An arginine projects from a strand of the target, an integron protein from Sphingomonadaceae, offering both a charged tip for salt bridges and a long stem for packing. A 90-residue minibinder lays its first helix across this site. All structures here are models, and all effects on binding are computed estimates untested by experiment.

Target sequence: MLTACNPNVEQNSGSGTAPMDRGGGDSSNELVQPVVVGQFGPRFDACQATGVVRGVSGELPVRAAPFDQARQRDTLANGELVFVCNRSHDQSWLAIIYTGNGDISDACGVSVPVASRREYDGPCLSGWVSSAFIQLRAVR

Starting binder: SPSEELLEEVFDEMLIDFMFDFQEFLDLMEEDPEELREKMREMIQNHLRRNPGVDPYELFRRVRDFLRDRLEDYAELVEEFLEVFQEVIQ

Here is the predicted structure of the unmutated complex.
Amino acid sequence: MLTACNPNVEQNSGSGTAPMDRGGGDSSNELVQPVVVGQFGPRFDACQATGVVRGVSGELPVRAAPFDQARQRDTLANGELVFVCNRSHDQSWLAIIYTGNGDISDACGVSVPVASRREYDGPCLSGWVSSAFIQLRAVR
Amino acid sequence: SPSEELLEEVFDEMLIDFMFDFQEFLDLMEEDPEELREKMREMIQNHLRRNPGVDPYELFRRVRDFLRDRLEDYAELVEEFLEVFQEVIQ
Repeated sequence: MLTACNPNVEQNSGSGTAPMDRGGGDSSNELVQPVVVGQFGPRFDACQATGVVRGVSGELPVRAAPFDQARQRDTLANGELVFVCNRSHDQSWLAIIYTGNGDISDACGVSVPVASRREYDGPCLSGWVSSAFIQLRAVR
Repeated sequence: SPSEELLEEVFDEMLIDFMFDFQEFLDLMEEDPEELREKMREMIQNHLRRNPGVDPYELFRRVRDFLRDRLEDYAELVEEFLEVFQEVIQ
């Protein structure tokens, strides 16, 4: 009967079970967890790490939320660079910001501080990747 | 050199863990200092166990110098972390 969505969040969720598999529904309930930047405060860059993809035997999925069944948005190949801005509570997933061309760029707006914690709304791509395939480097 | 590369890698990984746990550590310092020390100890021990080839005293020195310089406004938290680190490597 009731939709299980939070009314103040635009997320898509693909799991209508309960009777709602339906179908006919559109994608308004798709589950997404946006990447949040700036969680370390205004004294630190909006993302405090970078990383390089390594060790994947094919391509590394970039997902809309930090779990294996989440919708895949993109893929990355070994050697691609990303900003790392957050980590899932179980530490298995990293929230990344990336350009899509294999390099990181100041144009993403996350190599400077932001005034407050916020969902990323800049020009670069975002998503969640398995932490097992990212070699991290601290922003120093 | 390979040993310097390992040291830099472990240093970066530990700094990243410290920074991602930073707000939780600040909260625990007020709420439960024993839990704070336990979590700090677990973090440090995990890094050293995963990287038995790293010189723990050189790692400590680099972490100490970096945190004291970069986090001057959070000296109480930094000194607690360094004290726990020394306890682990003694």

That arginine is the target's Arg87, which pairs with the binder's Asp17 and Asp21 and lies against its Phe20. Earlier in the helix, the binder's Ile16 and Asp12 meet the target's C-terminal segment. Each variant is compared with the working design, the best one so far.

Leucine in place of Phe22, in the binder's first helix, is predicted to strengthen binding. Neither side chain keeps a steady hold on the target, so the contacts do not explain the gain. Leu22 enters the working design.

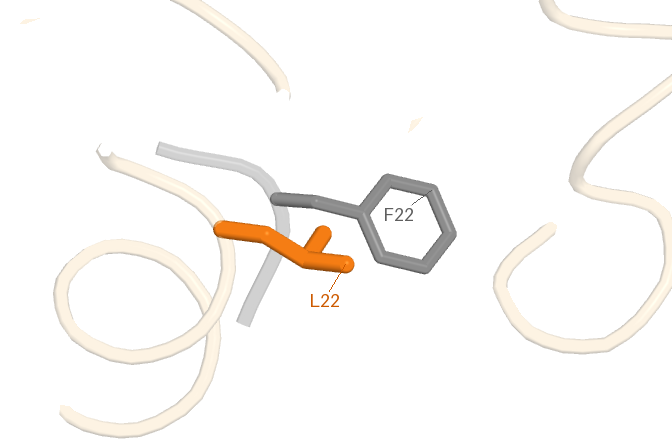
Leucine in place of Phe22, with the old side chain gray and the new one orange; target residues, blue in these close-ups, are too distant to appear here. These views use one predicted model apiece and draw its polar contacts as dashes; some don't hold up in repeat predictions, and the text doesn't count them.

Glutamate in place of Asp17 is expected to reduce affinity. The aspartate forms a salt bridge with the target's Arg87, which the glutamate only grazes. The charge is unchanged, so the extra methylene probably misplaces the carboxylate.

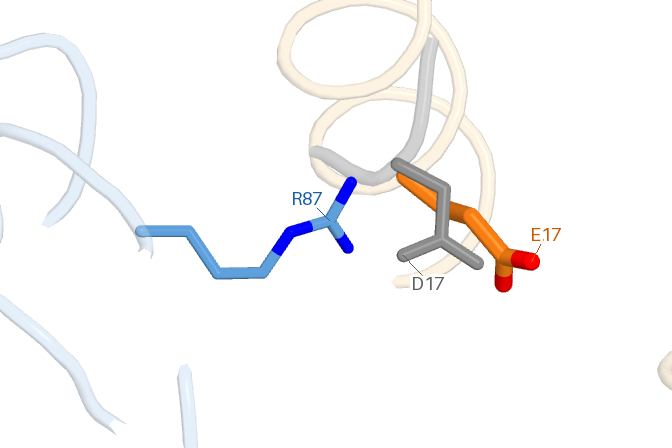
Glutamate in place of Asp17, beside the target's Arg87.

With valine in place of Ile16, binding is predicted to strengthen greatly. Valine keeps the packing against the target's Ala49, Leu136 and Ala138 but gives up Arg137. The binder's Asp12 now lies against that arginine and trades packing on Ala138 for a hydrogen bond to its backbone, while the binder's Glu9 pairs with the target's Arg54. The smaller side chain may let the helix seat better, and Val16 is kept.

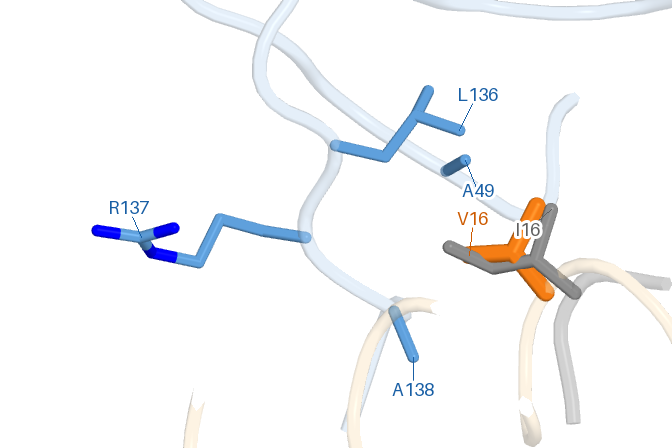
Valine in place of Ile16, among the target's Ala49, Leu136, Arg137 and Ala138.

Phenylalanine in place of Val16 is predicted to weaken binding sharply. The ring reaches the target's Val84, Arg87 and Leu94 but leaves Ala138, and the binder's Phe20 and Met19 lose the target's Val84 and Gln48, respectively. A large residue here seems to crowd its neighbors.

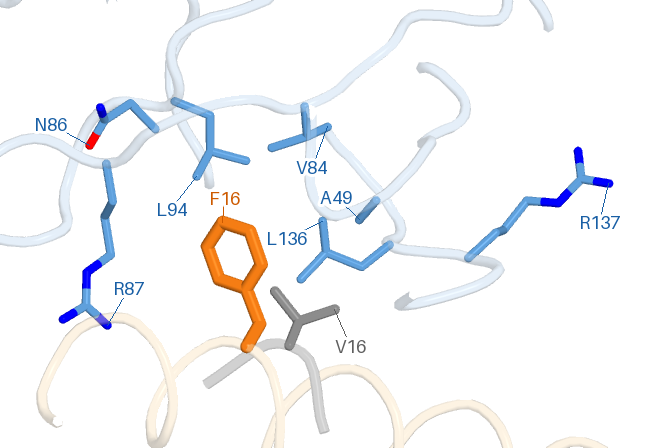
Phenylalanine in place of Val16, with target residues including Ala49, Val84, Arg87 and Leu136.

A variant with glutamine in place of Asp12 is expected to have much lower affinity. The salt bridge to the target's Arg140 disappears, and the hydrogen bond moves from the backbone of the target's Ala138 to that of Val139. The binder shifts, and its Glu9 parts from the target's Arg54. The carboxylate may help hold the helix in register.

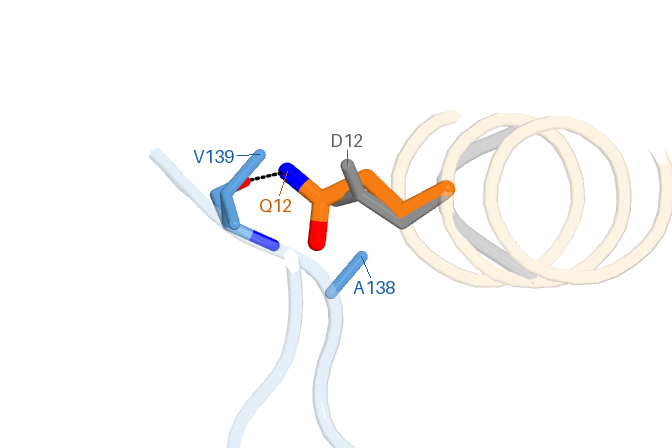
Glutamine in place of Asp12, near the target's Ala138 and Val139, with the old binder superimposed on the new pose.

Glycine in place of Glu9 is predicted to weaken binding. The salt bridge to the target's Arg54 is lost, and no lasting contact replaces it. Glycine also tends to loosen helices, which could add to the cost.

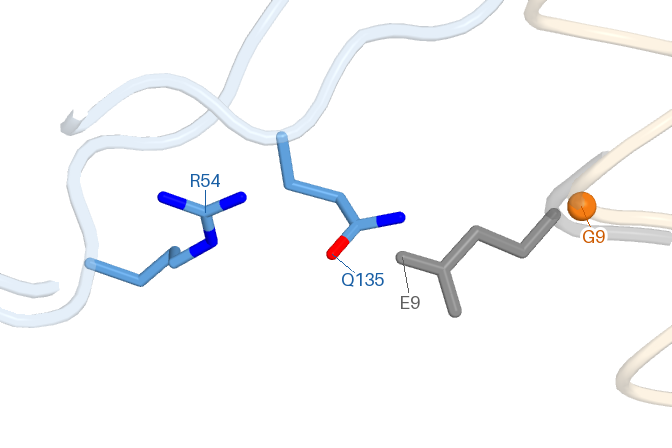
Glycine in place of Glu9, with the target's Arg54 and Gln135.

Tryptophan in place of Phe20 is expected to reduce affinity greatly. Phenylalanine rests on the target's Phe40 and the strand from Val84 to Arg87. The larger indole leaves the target's Cys85 and spreads to Ala49, Leu94 and Leu136, while the binder's Val16 loses that last leucine and its Asp12 loses the backbone hydrogen bond. The added bulk apparently disturbs the fit along the helix.

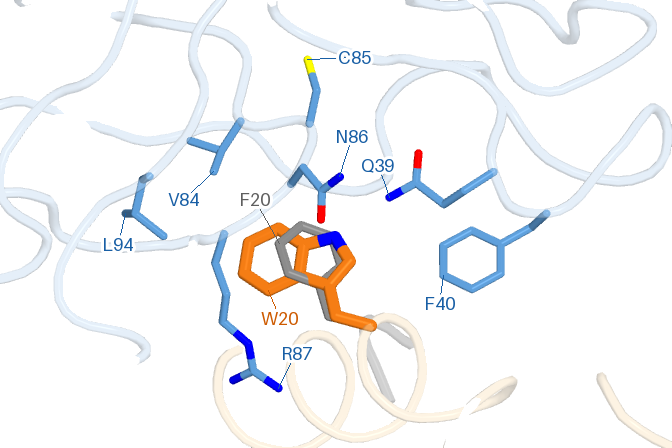
Tryptophan in place of Phe20, with target residues including Phe40, Val84, Arg87 and Leu94.

The next variant combines isoleucine in place of Val16, glutamate in place of Arg70 in the third helix, and tryptophan in place of Leu71 in the following loop. It is predicted to weaken binding. Isoleucine exchanges the target's Ala49 for Arg137, glutamate gives up packing on Arg140, and tryptophan touches Phe40 as well as Phe44. The binder's Glu9 salt bridge and Asp12 hydrogen bond, which arrived with valine, both vanish. This suggests a role for position 16, although the three effects cannot be separated.

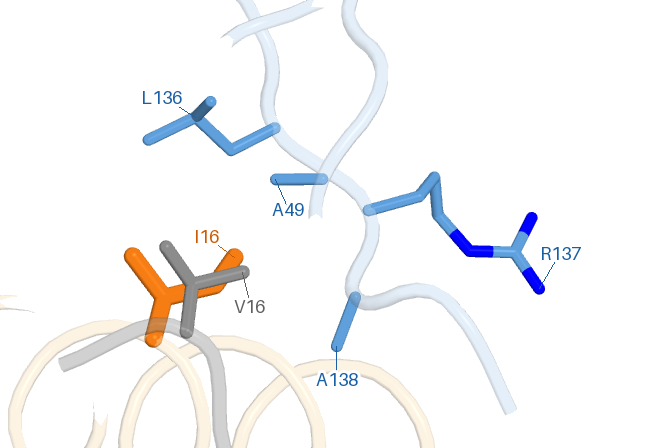
Isoleucine in place of Val16, among the target's Ala49, Leu136, Arg137 and Ala138.

Together, tryptophan in place of Asp12, aspartate in place of Phe20 and glutamine in place of Asp73 are expected to reduce affinity severely. The binder adopts a different pose, with its Trp12 on the target's Val84, Asn86 and Arg87, where its Phe20 used to sit. The new aspartate scarcely reaches Arg87, and the loop glutamine makes a hydrogen bond instead of a salt bridge with the target's Arg43. Moving the aromatic ring along the helix may drive the rearrangement.

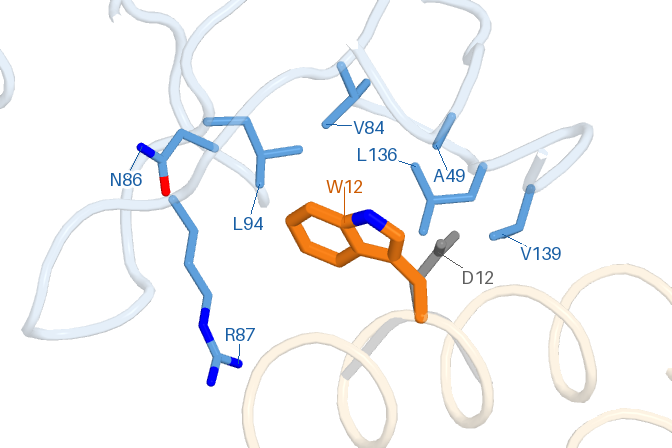
Tryptophan in place of Asp12, near target residues including Val84, Asn86 and Arg87, with the old binder superimposed on the new pose.

Asparagine in place of Asp12 is predicted to weaken binding greatly. It still lies against the target's Arg137 but makes neither the Arg140 salt bridge nor the Ala138 hydrogen bond. Since the two side chains are nearly the same size, the loss points to the carboxylate's chemistry.

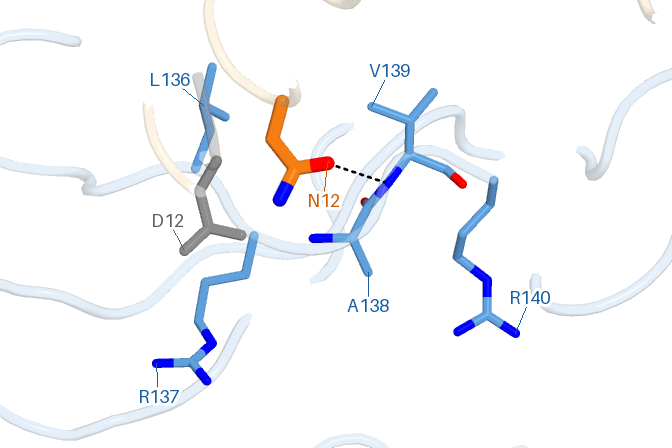
Asparagine in place of Asp12, along the target's Leu136 to Arg140.

Isoleucine in place of Leu15, asparagine in place of Asp21 and tyrosine in place of Arg70 are jointly expected to enhance affinity. Isoleucine keeps the contact with the target's Ala138, and asparagine gives up a salt bridge to Arg87. Tyrosine lies against the target's Phe44 and hydrogen bonds to Gln48, whereas the old arginine lay against the like-charged Arg140. The binder's Asp12 also gains a salt bridge to the target's Arg137. No mutation can be credited alone, and all three join the working design.

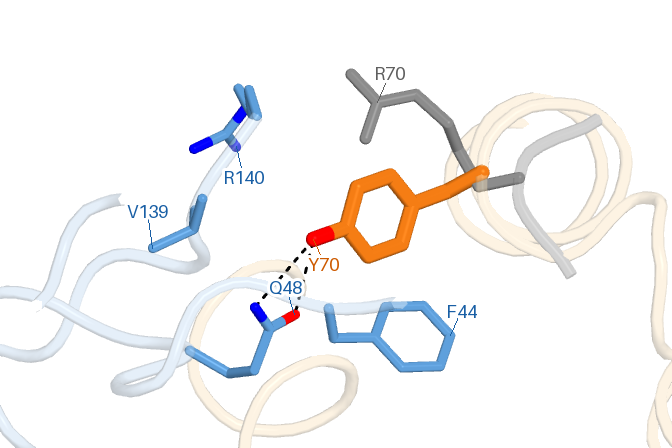
Tyrosine in place of Arg70, with the target's Phe44, Gln48, Val139 and Arg140.

With methionine in place of Asp12, predicted binding is far weaker. Methionine touches the target's Arg137 and Ala138 but replaces none of the aspartate's polar bonds. The binder's Phe11, Ile15 and Val16 also lose contacts, suggesting that the disturbance spreads along the helix.

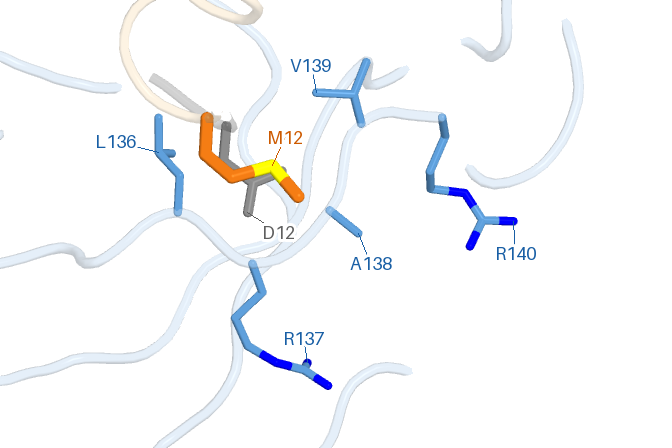
Methionine in place of Asp12, along the target's Leu136 to Arg140.

Combining valine in place of Asp12, tyrosine in place of Asp17 and phenylalanine in place of Leu71 is expected to reduce affinity greatly. Salt bridges to the target's Arg137, Arg140 and Arg87 are lost, leaving valine and tyrosine with packing alone, while phenylalanine stays on the target's Phe44. Removing two acids from so basic a site is a plausible cause.

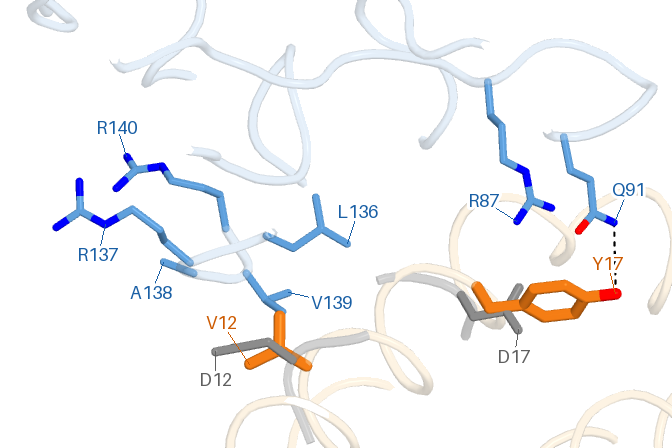
Valine in place of Asp12 and tyrosine in place of Asp17, with target residues including Arg87, Arg137 and Arg140.

Asparagine in place of Glu9 leaves predicted binding essentially unchanged. In the current working design, the glutamate packs against and hydrogen bonds to the target's Gln135. Asparagine keeps that packing and bonds to the target's Arg137, while the binder's Glu13 takes over the bond to Gln135. The exchange seems even, and Glu9 stays.

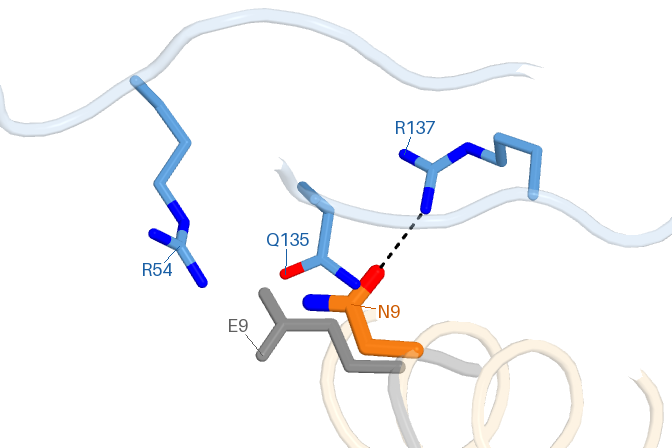
Asparagine in place of Glu9, with the target's Arg54, Gln135 and Arg137.

Arginine in place of Phe20 is predicted to weaken binding severely. The variant cannot be placed reliably on the target, so its contacts are unknown. A flexible cation is presumably a poor substitute for a ring that packs against the target's Phe40, Val84 and positively charged Arg87.

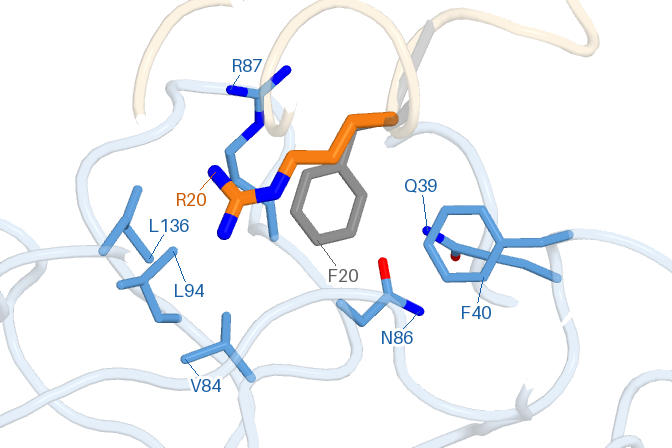
Arginine in place of Phe20, superimposed on the earlier pose, with target residues including Phe40, Val84 and Arg87.

With glutamine in place of Asp12, lysine in place of Asn21 and tyrosine in place of Phe66, expected affinity is about the same. Glutamine loses the salt bridges but keeps the bond to the target's Ala138 backbone, and lysine sits near the like-charged Arg87. The third-helix tyrosine meets the target's Arg140, and the binder's Glu8 pairs with the target's Arg137. These gains may offset the missing aspartate, but the variant is not adopted.

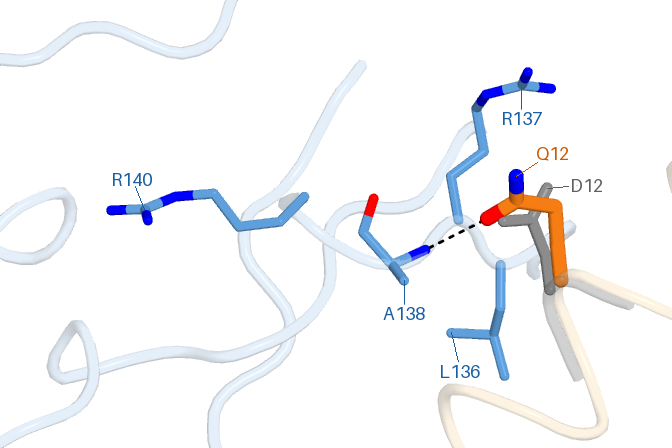
Glutamine in place of Asp12, with the target's Leu136, Arg137, Ala138 and Arg140.

Isoleucine in place of Asp12 is expected to reduce affinity. It lies against the target's Leu136 and Arg137 but offers no salt bridge or side-chain hydrogen bond. The contacts do not show why it costs less than methionine.

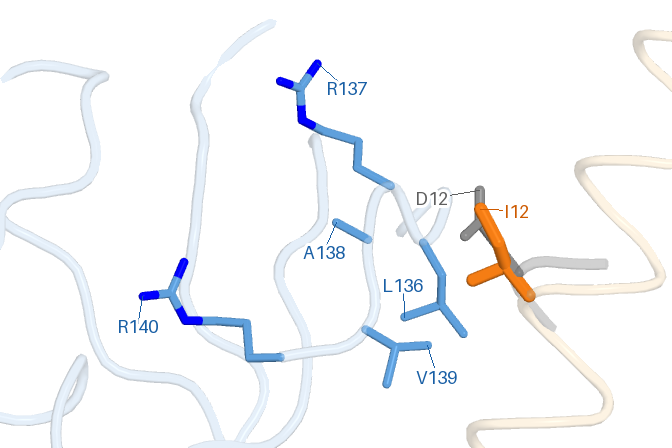
Isoleucine in place of Asp12, along the target's Leu136 to Arg140.

Phenylalanine in place of Val54 makes little difference to predicted binding. Neither residue engages the target steadily from this binder loop, and Val54 is retained.

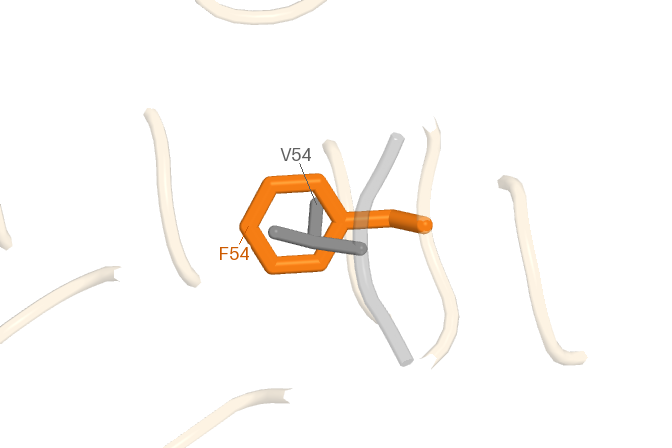
Phenylalanine in place of Val54, with no target residue near enough to show.

Glutamine in place of Asp12, arginine in place of Leu22 and glutamine in place of Phe66 are together predicted to weaken binding greatly. The binder's Gln12 again keeps the backbone bond without the salt bridges, but its Gln66 only brushes the target's Arg140. The new arginine stays on the target's Phe44, as leucine did, and bonds to Gln48, while the binder's Tyr70 leaves both. Tolerance of glutamine at position 12 thus appears to depend on the accompanying mutations.

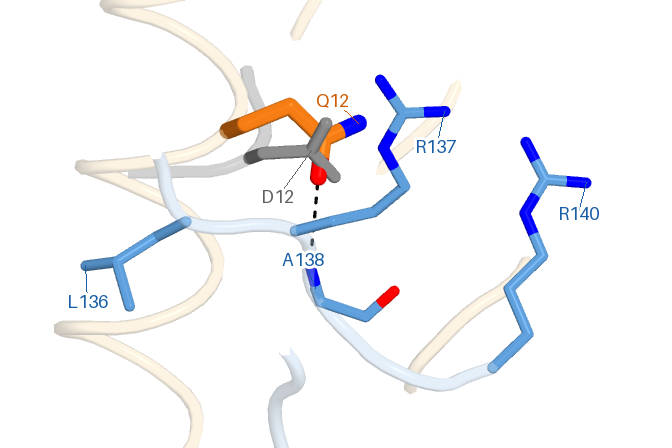
Glutamine in place of Asp12, beside the target's Leu136, Arg137, Ala138 and Arg140.

The best design overall carries Ile15, Val16, Asn21, Leu22 and Tyr70. Its interface is modeled with confidence, and it is predicted to bind far more strongly than the starting binder.

Final binder: SPSEELLEEVFDEMIVDFMFNLQEFLDLMEEDPEELREKMREMIQNHLRRNPGVDPYELFRRVRDFLRDYLEDYAELVEEFLEVFQEVIQ

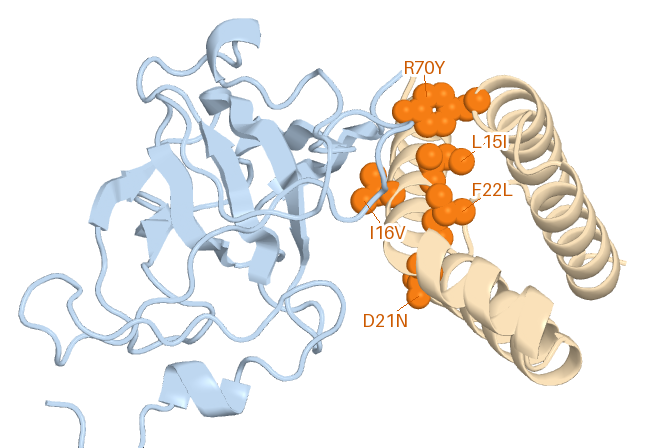
The final complex, with the target pale blue, the binder pale orange and the side chains that differ from the start as orange spheres.

The predictions favor a helix that combines well-placed acids with closely sized hydrophobic residues. Binder position 12 is best served by aspartate, which engages the target's Arg137, Arg140 and Ala138 backbone, and position 17 by aspartate facing the target's Arg87. Binder position 16 prefers a small valine against the target's Ala49 and Leu136, and position 20 a phenylalanine over the strand from Val84 to Arg87. Glutamate or asparagine suits binder position 9. Around the target's Phe44, the favored design gathers its Met19, Leu22, Tyr70, Leu71 and Tyr74, although their separate contributions are unresolved.

The models argue against extra bulk at binder positions 16 and 20, a charge at 20, a longer acid at 17 and glycine at 9. They also disfavor an uncharged residue at 12, which breaks even only in one combination with other mutations.